# Side-chain swaps in a minibinder for a halobacterial DUF7344 protein

The target is a DUF7344 domain-containing protein from Halobacteria, possibly a single domain of it: MIMLDEQLDILSDARRRDLLLALSNETPRTVRTNTAAIQRTEERRDATRMYHIHLPKLEDCGYICWNKETERVTKGPKFAEIQPLLELVTEYEEEYLDSVSPCDSL

The starting binder has 91 residues: NNSEEEEEEELSEAELRELKNIMILLYELSEFAEKNPKAFEKILEIFSAEDIERLLRMYERNEKRFKRKFPGAADKLDDVIKFLRELLAAQ

Folding the sequences together gives this model.
Amino acid sequence: MIMLDEQLDILSDARRRDLLLALSNETPRTVRTNTAAIQRTEERRDATRMYHIHLPKLEDCGYICWNKETERVTKGPKFAEIQPLLELVTEYEEEYLDSVSPCDSL
Amino acid sequence: NNSEEEEEEELSEAELRELKNIMILLYELSEFAEKNPKAFEKILEIFSAEDIERLLRMYERNEKRFKRKFPGAADKLDDVIKFLRELLAAQ
Repeated sequence: MIMLDEQLDILSDARRRDLLLALSNETPRTVRTNTAAIQRTEERRDATRMYHIHLPKLEDCGYICWNKETERVTKGPKFAEIQPLLELVTEYEEEYLDSVSPCDSL
Repeated sequence: NNSEEEEEEELSEAELRELKNIMILLYELSEFAEKNPKAFEKILEIFSAEDIERLLRMYERNEKRFKRKFPGAADKLDDVIKFLRELLAAQ
């Protein structure tokens, strides 16, 4: 019951969708989170968010397994549960490439 | 305001942002389902009637506060509520 709200929340972020889709196609994946060698750009900000927000959230839900030391990510025990919705959402993105629906407080 | 009319818990600022993020995804799914009957059927398979009812209740109860907090999303919220009602009717 709570699982659908959780899946919708997980898939509402593009970074999380991209990672889960990548794991569908190839696992394990290396997800770079160590910022020491990263230039000060959007890349460093993305790595920080991945480490503090996205990977912990995905792991807590059971959709991934994350080894912080090796920076490796694999499918978690619940990965199969989010896959049907993941596939539906990514199918939509492929068919409507420029269909960006802005939904902001502005 | 709907929070003044109810004994219900008031959503935190973080919970409202989560509700907005979910609404954006539901809006995108509604657009997909509008143009693809197979997508509508898949959504019905994934979403139980209980899940749809809970989502609908959450958005309806918080509609005024949501629109006040996120006025740029007001039209999309209306479309999402309509979509959830259509899904429930098809259950």

The target site is mostly helical. It offers a hydrophobic patch (Leu4, Leu8, Leu11, Pro84, Leu85, Leu88, Val89), acidic Asp5 and Asp9, and aromatic Tyr92 and Tyr96. The binder meets it mainly with helices 1 and 2, the following loop and helix 3.

All structures and outcomes here are computed, so experiments might show something different. Each round makes swaps in the parent sequence, meaning the best design so far.

## Round 1

Does Leu25→Ile weaken the binder's hold on the target?

No, the predicted hold becomes firmer. This helix 1 position keeps its contacts with target Leu8, Leu11 and Val89 and adds Ser12, while binder Asn21 gains a hydrogen bond to target Asp9. Branching closer to the backbone may seat the helix more snugly. Ile25 enters the parent sequence.

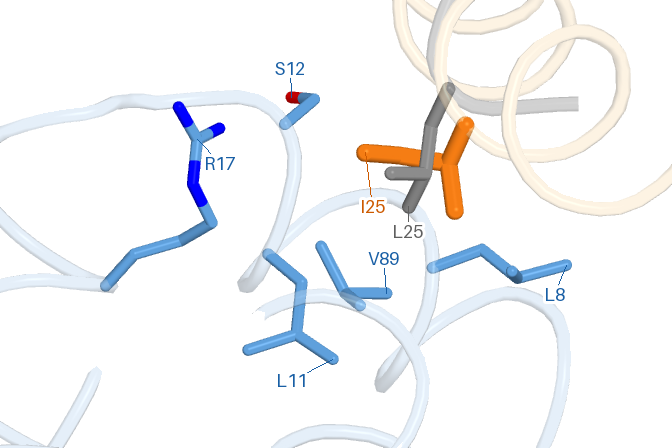
Leu25→Ile, with the old side chain gray, the new one orange, and target residues including Leu8, Leu11, Ser12 and Val89 blue. Dashes in these pictures mark polar contacts in a single prediction; the text goes by what most predictions agree on, which may be fewer bonds.

## Round 2

Does Lys20→Glu/Leu29→Ala/Phe47→Glu/Leu55→Arg bind less well than the parent sequence?

Yes, far less well in the prediction, which finds no reliable placement. In the parent, binder Leu29 covers target Leu88, and loop residue Phe47 covers target Leu4 and Leu8. Shrinking one and charging the other plausibly spoils hydrophobic packing, though neither swap is isolated.

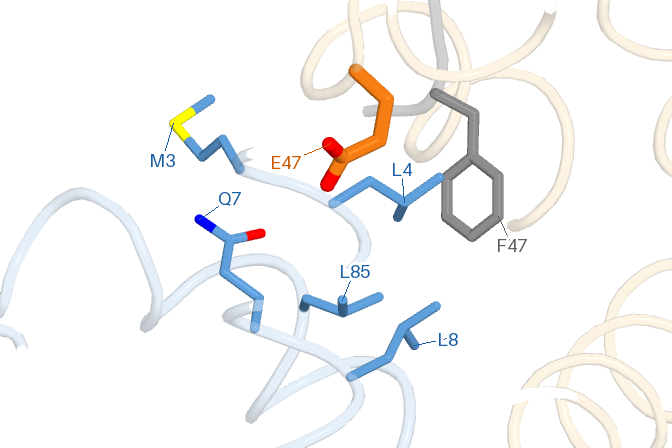
Phe47→Glu near target Leu4, Leu8 and Leu85.

## Round 3

Is binding enhanced by Glu28→Phe/Lys76→Arg?

Yes, predicted binding improves. Binder Glu28, on helix 1, lay against target Tyr92 but close to the like charge of Glu93. Phenylalanine removes that repulsion, keeps Tyr92 and reaches target Leu97 and Cys103. Position 76, on helix 4, makes no lasting contact either way, so Phe28 is the likelier cause, although untested alone. Both swaps carry forward.

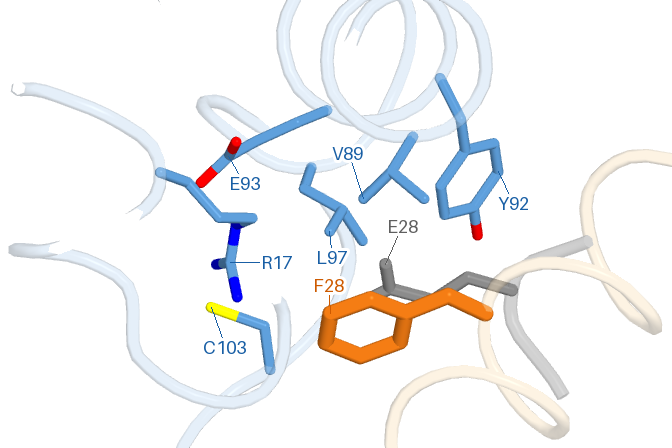
Glu28→Phe among target Tyr92, Glu93, Leu97 and Cys103.

## Round 4

True or false: with Ser30→Arg, the binder no longer binds as well as the parent sequence.

False; it is predicted to bind about as well. Neither side chain at this helix 1 position engages the target consistently, so the new charge has no partner there. Binder Phe32 loses target Tyr96 without evident cost. The parent stands.

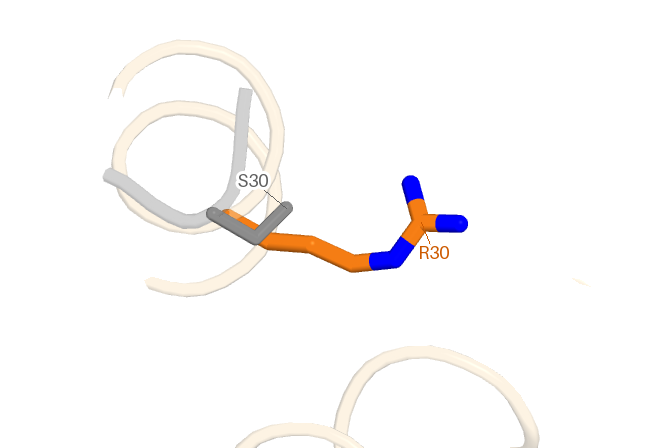
Ser30→Arg, with no target residue near enough to draw.

## Round 5

Does Phe28→Tyr/Ile46→Ala loosen the binder's grip?

Yes, the predicted grip is much weaker. Binder Tyr28 retains target Tyr92 and Leu97 but loses Cys103. On helix 2, Ile46 covered target Pro84 and Leu85, whereas alanine only grazes Leu4. Binder Leu29 also leaves target Leu88, and Lys42 loses its salt bridge to target Glu91. A hollow at position 46 is a plausible, unproven cause.

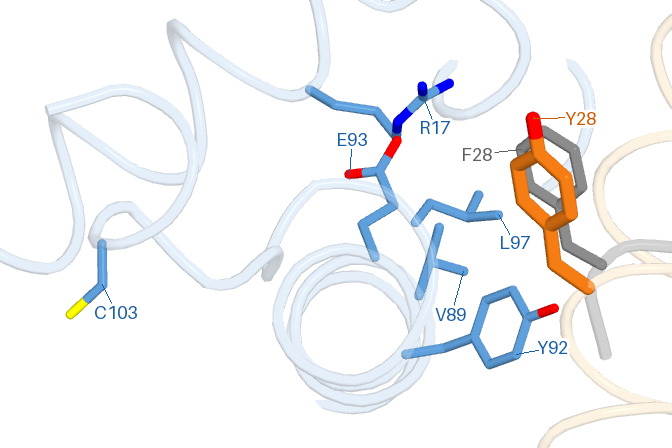
Phe28→Tyr beside target Tyr92, Leu97 and Cys103.

## Round 6

Is Ile24→Leu/Leu55→Arg a poorer binder than the parent sequence?

Yes, the model rates it far poorer. Binder position 24 loses a faint contact with target Cys103. On helix 3, Leu55 only brushed target Asp5 and Leu8, while arginine forms a salt bridge with Asp5. That pairing does not prevent the drop, which comes with lost binder contacts to target Asp9 and Tyr92. Leucine may help support the binder's own fold.

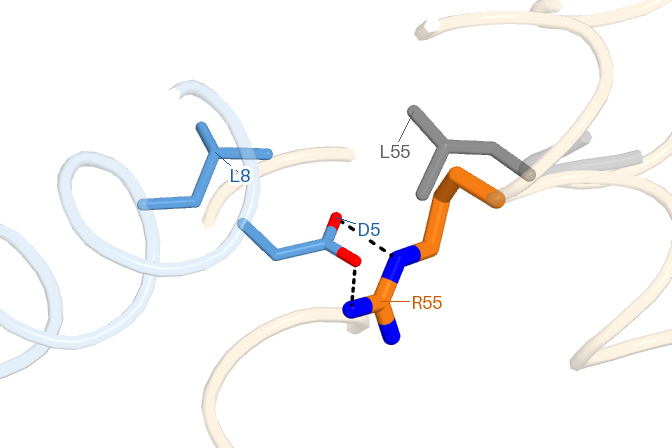
Leu55→Arg near target Asp5 and Leu8.

## Round 7

Does Lys20→Pro/Ile22→Met/Glu31→Arg/Phe47→Met strengthen binding?

No, predicted binding falls sharply, and the complex has no dependable arrangement. In the parent, binder Ile22 rests on target Asp5, Leu8 and Asp9, Glu31 hydrogen-bonds to target Tyr92, and Phe47 covers target Leu4 and Leu8. All are altered at once, and proline may distort helix 1, so the cause remains open.

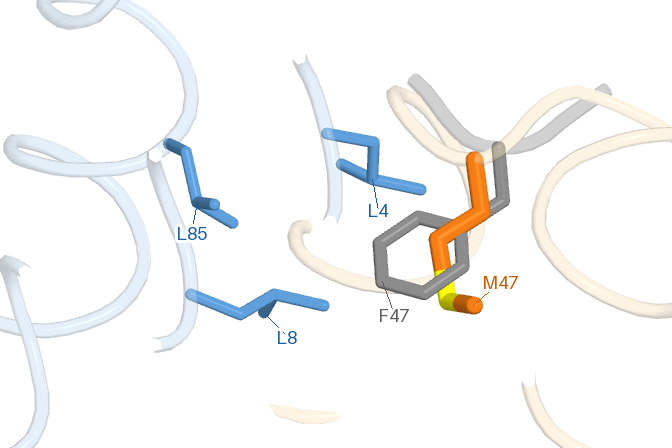
Phe47→Met, overlaid on the earlier design's pose, near target Leu4, Leu8 and Leu85.

## Round 8

True or false: Phe47→Tyr/Arg76→Tyr leaves the binder less effective than the parent sequence.

True; predicted binding is much weaker. Binder Tyr47 keeps target Leu4 but loses Leu8, while Tyr76 picks up target Leu106. Binder Asn21 and Arg54 lose their polar links to target Asp9 and Asp5, respectively. The hydroxyl added at position 47 may suit its leucine-rich surroundings poorly.

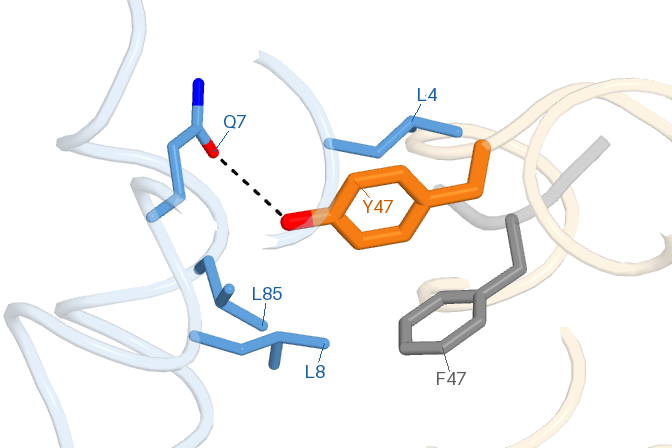
Phe47→Tyr beside target Leu4, Gln7, Leu8 and Leu85.

## Round 9

Does Glu18→Arg/Phe32→Ala reduce the binder's hold?

No, the modelled hold tightens. Binder position 18 shifts from target Asp9 to Asp5, bringing positive charge to an acidic area. Further along helix 1, Phe32 touched target Leu88, Glu91, Tyr92 and Tyr96, and alanine keeps only Tyr92. However, binder Asn36 and Ala39 now reach that tyrosine, and Phe28 reaches target Tyr96, suggesting that less bulk lets neighbours approach. Both swaps are kept, their separate effects unknown.

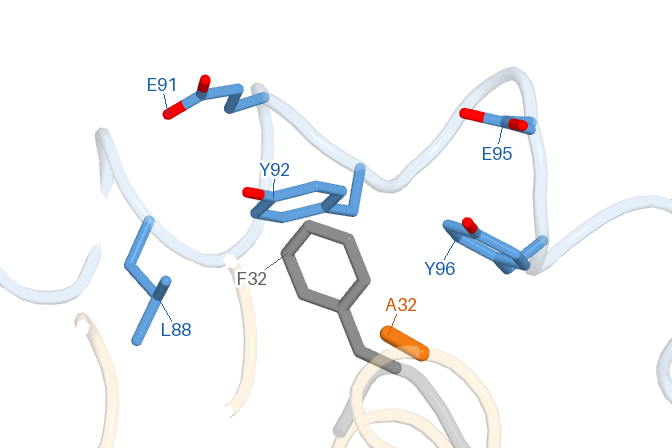
Phe32→Ala facing target Leu88, Glu91, Tyr92 and Tyr96.

## Round 10

Does Ile25→Met/Phe28→Ile bind less well than the parent sequence?

No, it is expected to bind about equally well. Binder Met25 preserves isoleucine's contacts with target Leu8, Leu11, Ser12 and Val89. Phe28 spanned target Val89, Tyr92, Glu93 and Tyr96, whereas Ile28 merely skims Tyr96. The contacts do not explain why this costs so little. Neither swap is adopted.

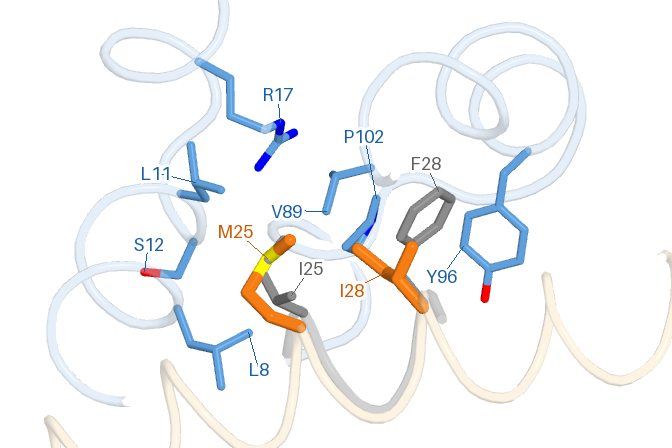
Ile25→Met/Phe28→Ile with target Leu8, Leu11, Val89 and Tyr96.

## Round 11

Is binding improved by Phe47→Tyr/Arg76→Asn?

No, the prediction is far worse. Binder Tyr47 keeps target Leu4, reaches Leu85 and hydrogen-bonds to Gln7, but again loses Leu8. Asn76 stays clear of the target. Even new salt bridges from binder Arg18 to target Asp5 and Asp9 do not compensate. Tyr47 is the common suspect with round 8, although both rounds also remove Arg76.

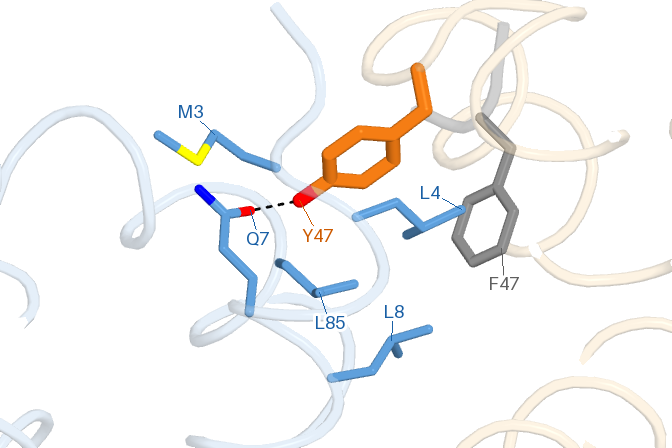
Phe47→Tyr among target Leu4, Gln7, Leu8 and Leu85.

## Round 12

True or false: with Lys20→Phe/Ile22→Leu/Phe28→Glu/Arg76→Lys, binding falls below that of the parent sequence.

True; the computed drop is large. Binder Glu28 retains only target Tyr96 from phenylalanine's broad footprint, and Leu22 keeps target Leu8 and Asp9 but loses Asp5. Positions 20 and 76 make no persistent contact. The swaps include a reversal of round 3, and returning an acid near target Glu93 probably contributes.

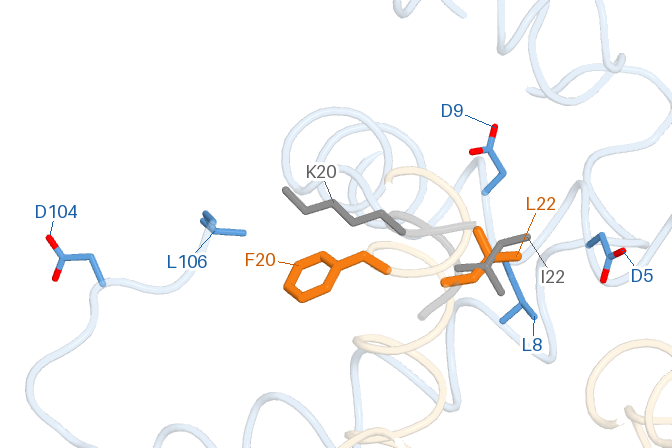
Ile22→Leu/Lys20→Phe with target Asp5, Leu8, Asp9 and Leu106.

## Round 13

Does Ile25→Lys/Leu26→His/Phe28→Ala/Arg76→Trp weaken the hold on the target?

Yes, the predicted hold is drastically reduced, with no trustworthy binding position. Binder Ile25 and Leu26 both covered target Leu8, and their replacements are charged and polar, respectively. Ala28 also gives up the ring that lay against target Tyr92. Together these changes probably strip helix 1 of much of its hydrophobic face.

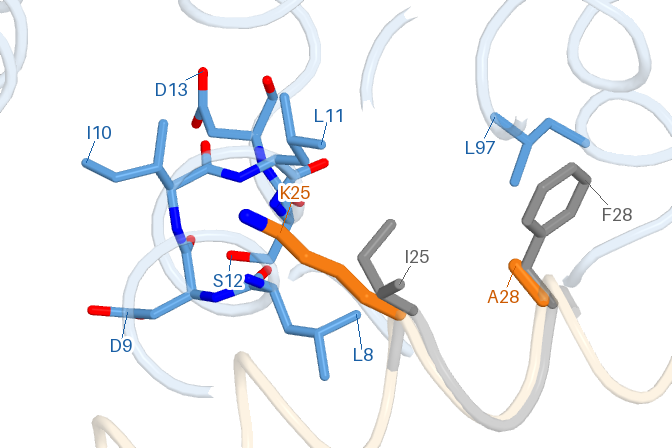
Ile25→Lys/Phe28→Ala, overlaid on the earlier design's pose, near target Leu8, Leu11 and Leu97.

## Round 14

Does Ile46→Gly/Arg54→Ile bind more weakly than the parent sequence?

Yes, far more weakly according to the model, which cannot place it with confidence. Binder Ile46 covered target Pro84, Leu85 and Leu88; glycine has no side chain to do so and tends to destabilize helices. On helix 3, isoleucine cannot reproduce Arg54's salt bridge to target Asp5. Either loss could matter.

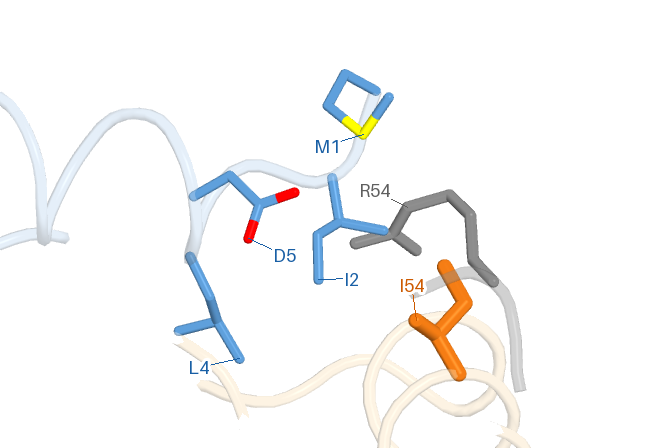
Arg54→Ile near target Ile2, Leu4 and Asp5.

## Round 15

Is binding enhanced by Asn21→Arg?

No, predicted binding is essentially unaltered. This helix 1 position trades a hydrogen bond to target Asp9 for a salt bridge and touches target Leu106. It also brings positive charge near target Lys57, which may offset the attraction. The parent sequence keeps asparagine.

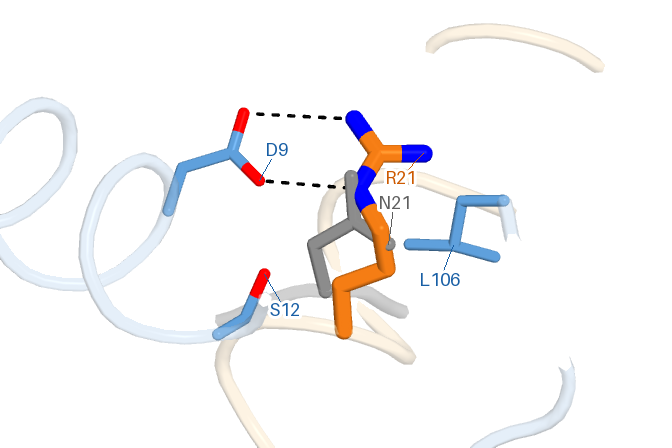
Asn21→Arg beside target Asp9, Ser12 and Leu106.

## Round 16

True or false: Phe28→Ile/Arg54→Val makes the binder weaker than the parent sequence.

True; it is predicted to bind less well. Binder Ile28 touches target Tyr96 and Leu97 but gives up Val89, Tyr92 and Glu93. Val54 loses both target Ile2 and the salt bridge to Asp5. Since Ile28 was tolerated in round 10, suspicion leans toward Val54, though Met25 may have compensated there.

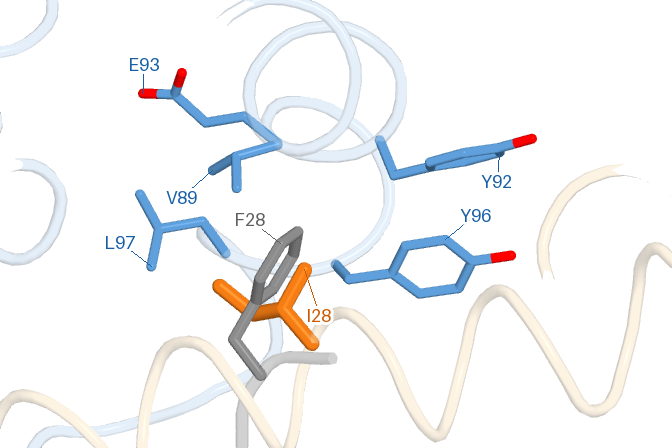
Phe28→Ile near target Val89, Tyr92, Tyr96 and Leu97.

## Round 17

Does Asn21→Arg/Ile24→Gln/Ile25→Met/Lys42→Arg reduce the binder's grip?

No, the predicted grip is firmer. Binder Arg21 pairs with target Asp9, still near Lys57. Gln24 hydrogen-bonds to target Asp104, where isoleucine had no regular partner, and Met25 exchanges target Leu8 for Leu97. On helix 2, Arg42 keeps target Leu88 but loses the Glu91 salt bridge. Arg21 alone changed little, so the gain presumably involves the other swaps. All four carry forward.

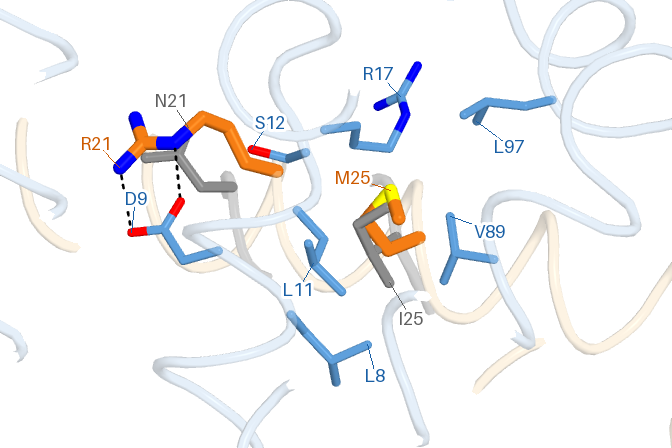
Ile25→Met/Asn21→Arg with target Asp9, Leu11, Val89 and Leu97.

## Round 18

Does Gln24→Arg/Pro71→Ile bind less well than the parent sequence?

No, the prediction is about level. Binder Arg24 gives up the hydrogen bond to target Asp104 and rests on Pro102, suggesting that this bond is replaceable. Position 71, on helix 4, remains outside the interface. The parent is unchanged.

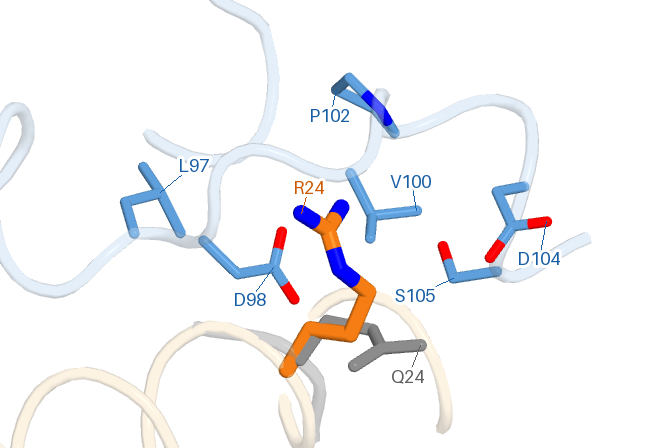
Gln24→Arg near target Val100, Pro102 and Asp104.

## The resulting design

The best design comes from round 17 and is predicted to bind far better than the start, with a confidently modelled interface: NNSEEEEEEELSEAELRRLKRIMQMLYFLSEAAEKNPKAFERILEIFSAEDIERLLRMYERNEKRFKRKFPGAADRLDDVIKFLRELLAAQ

It carries Glu18→Arg/Asn21→Arg/Ile24→Gln/Leu25→Met/Glu28→Phe/Phe32→Ala/Lys42→Arg/Lys76→Arg.

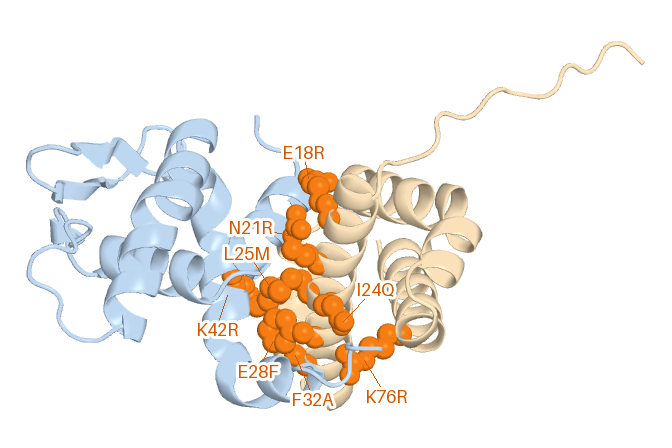
The final complex, with the target pale blue, the binder pale orange and side chains that differ from the start as orange spheres.

## What this target wants from a binder

The predictions favor a continuous hydrophobic face. Binder Ile22 and Leu26 cover target Leu8, isoleucine or methionine at 25 reaches target Leu11 and Val89, and Leu29 meets target Leu88. Ile46 covers target Pro84 and Leu85, and Phe47 rests on target Leu4. Around target Tyr92 and Tyr96, they favor binder Phe28, though isoleucine can be tolerated, with a small residue at 32.

At the acidic edge around target Asp5 and Asp9, the favored design has arginines at binder positions 18 and 54. Arg21 is optional, and position 24 accepts glutamine or arginine. A new salt bridge does not guarantee a predicted gain.

The predictions argue against an acid at binder position 28, charge at 25, shrinking Ile46, and replacing Phe47, Arg54 or Leu55. These warnings all come from combined swaps, so each individual effect remains an inference.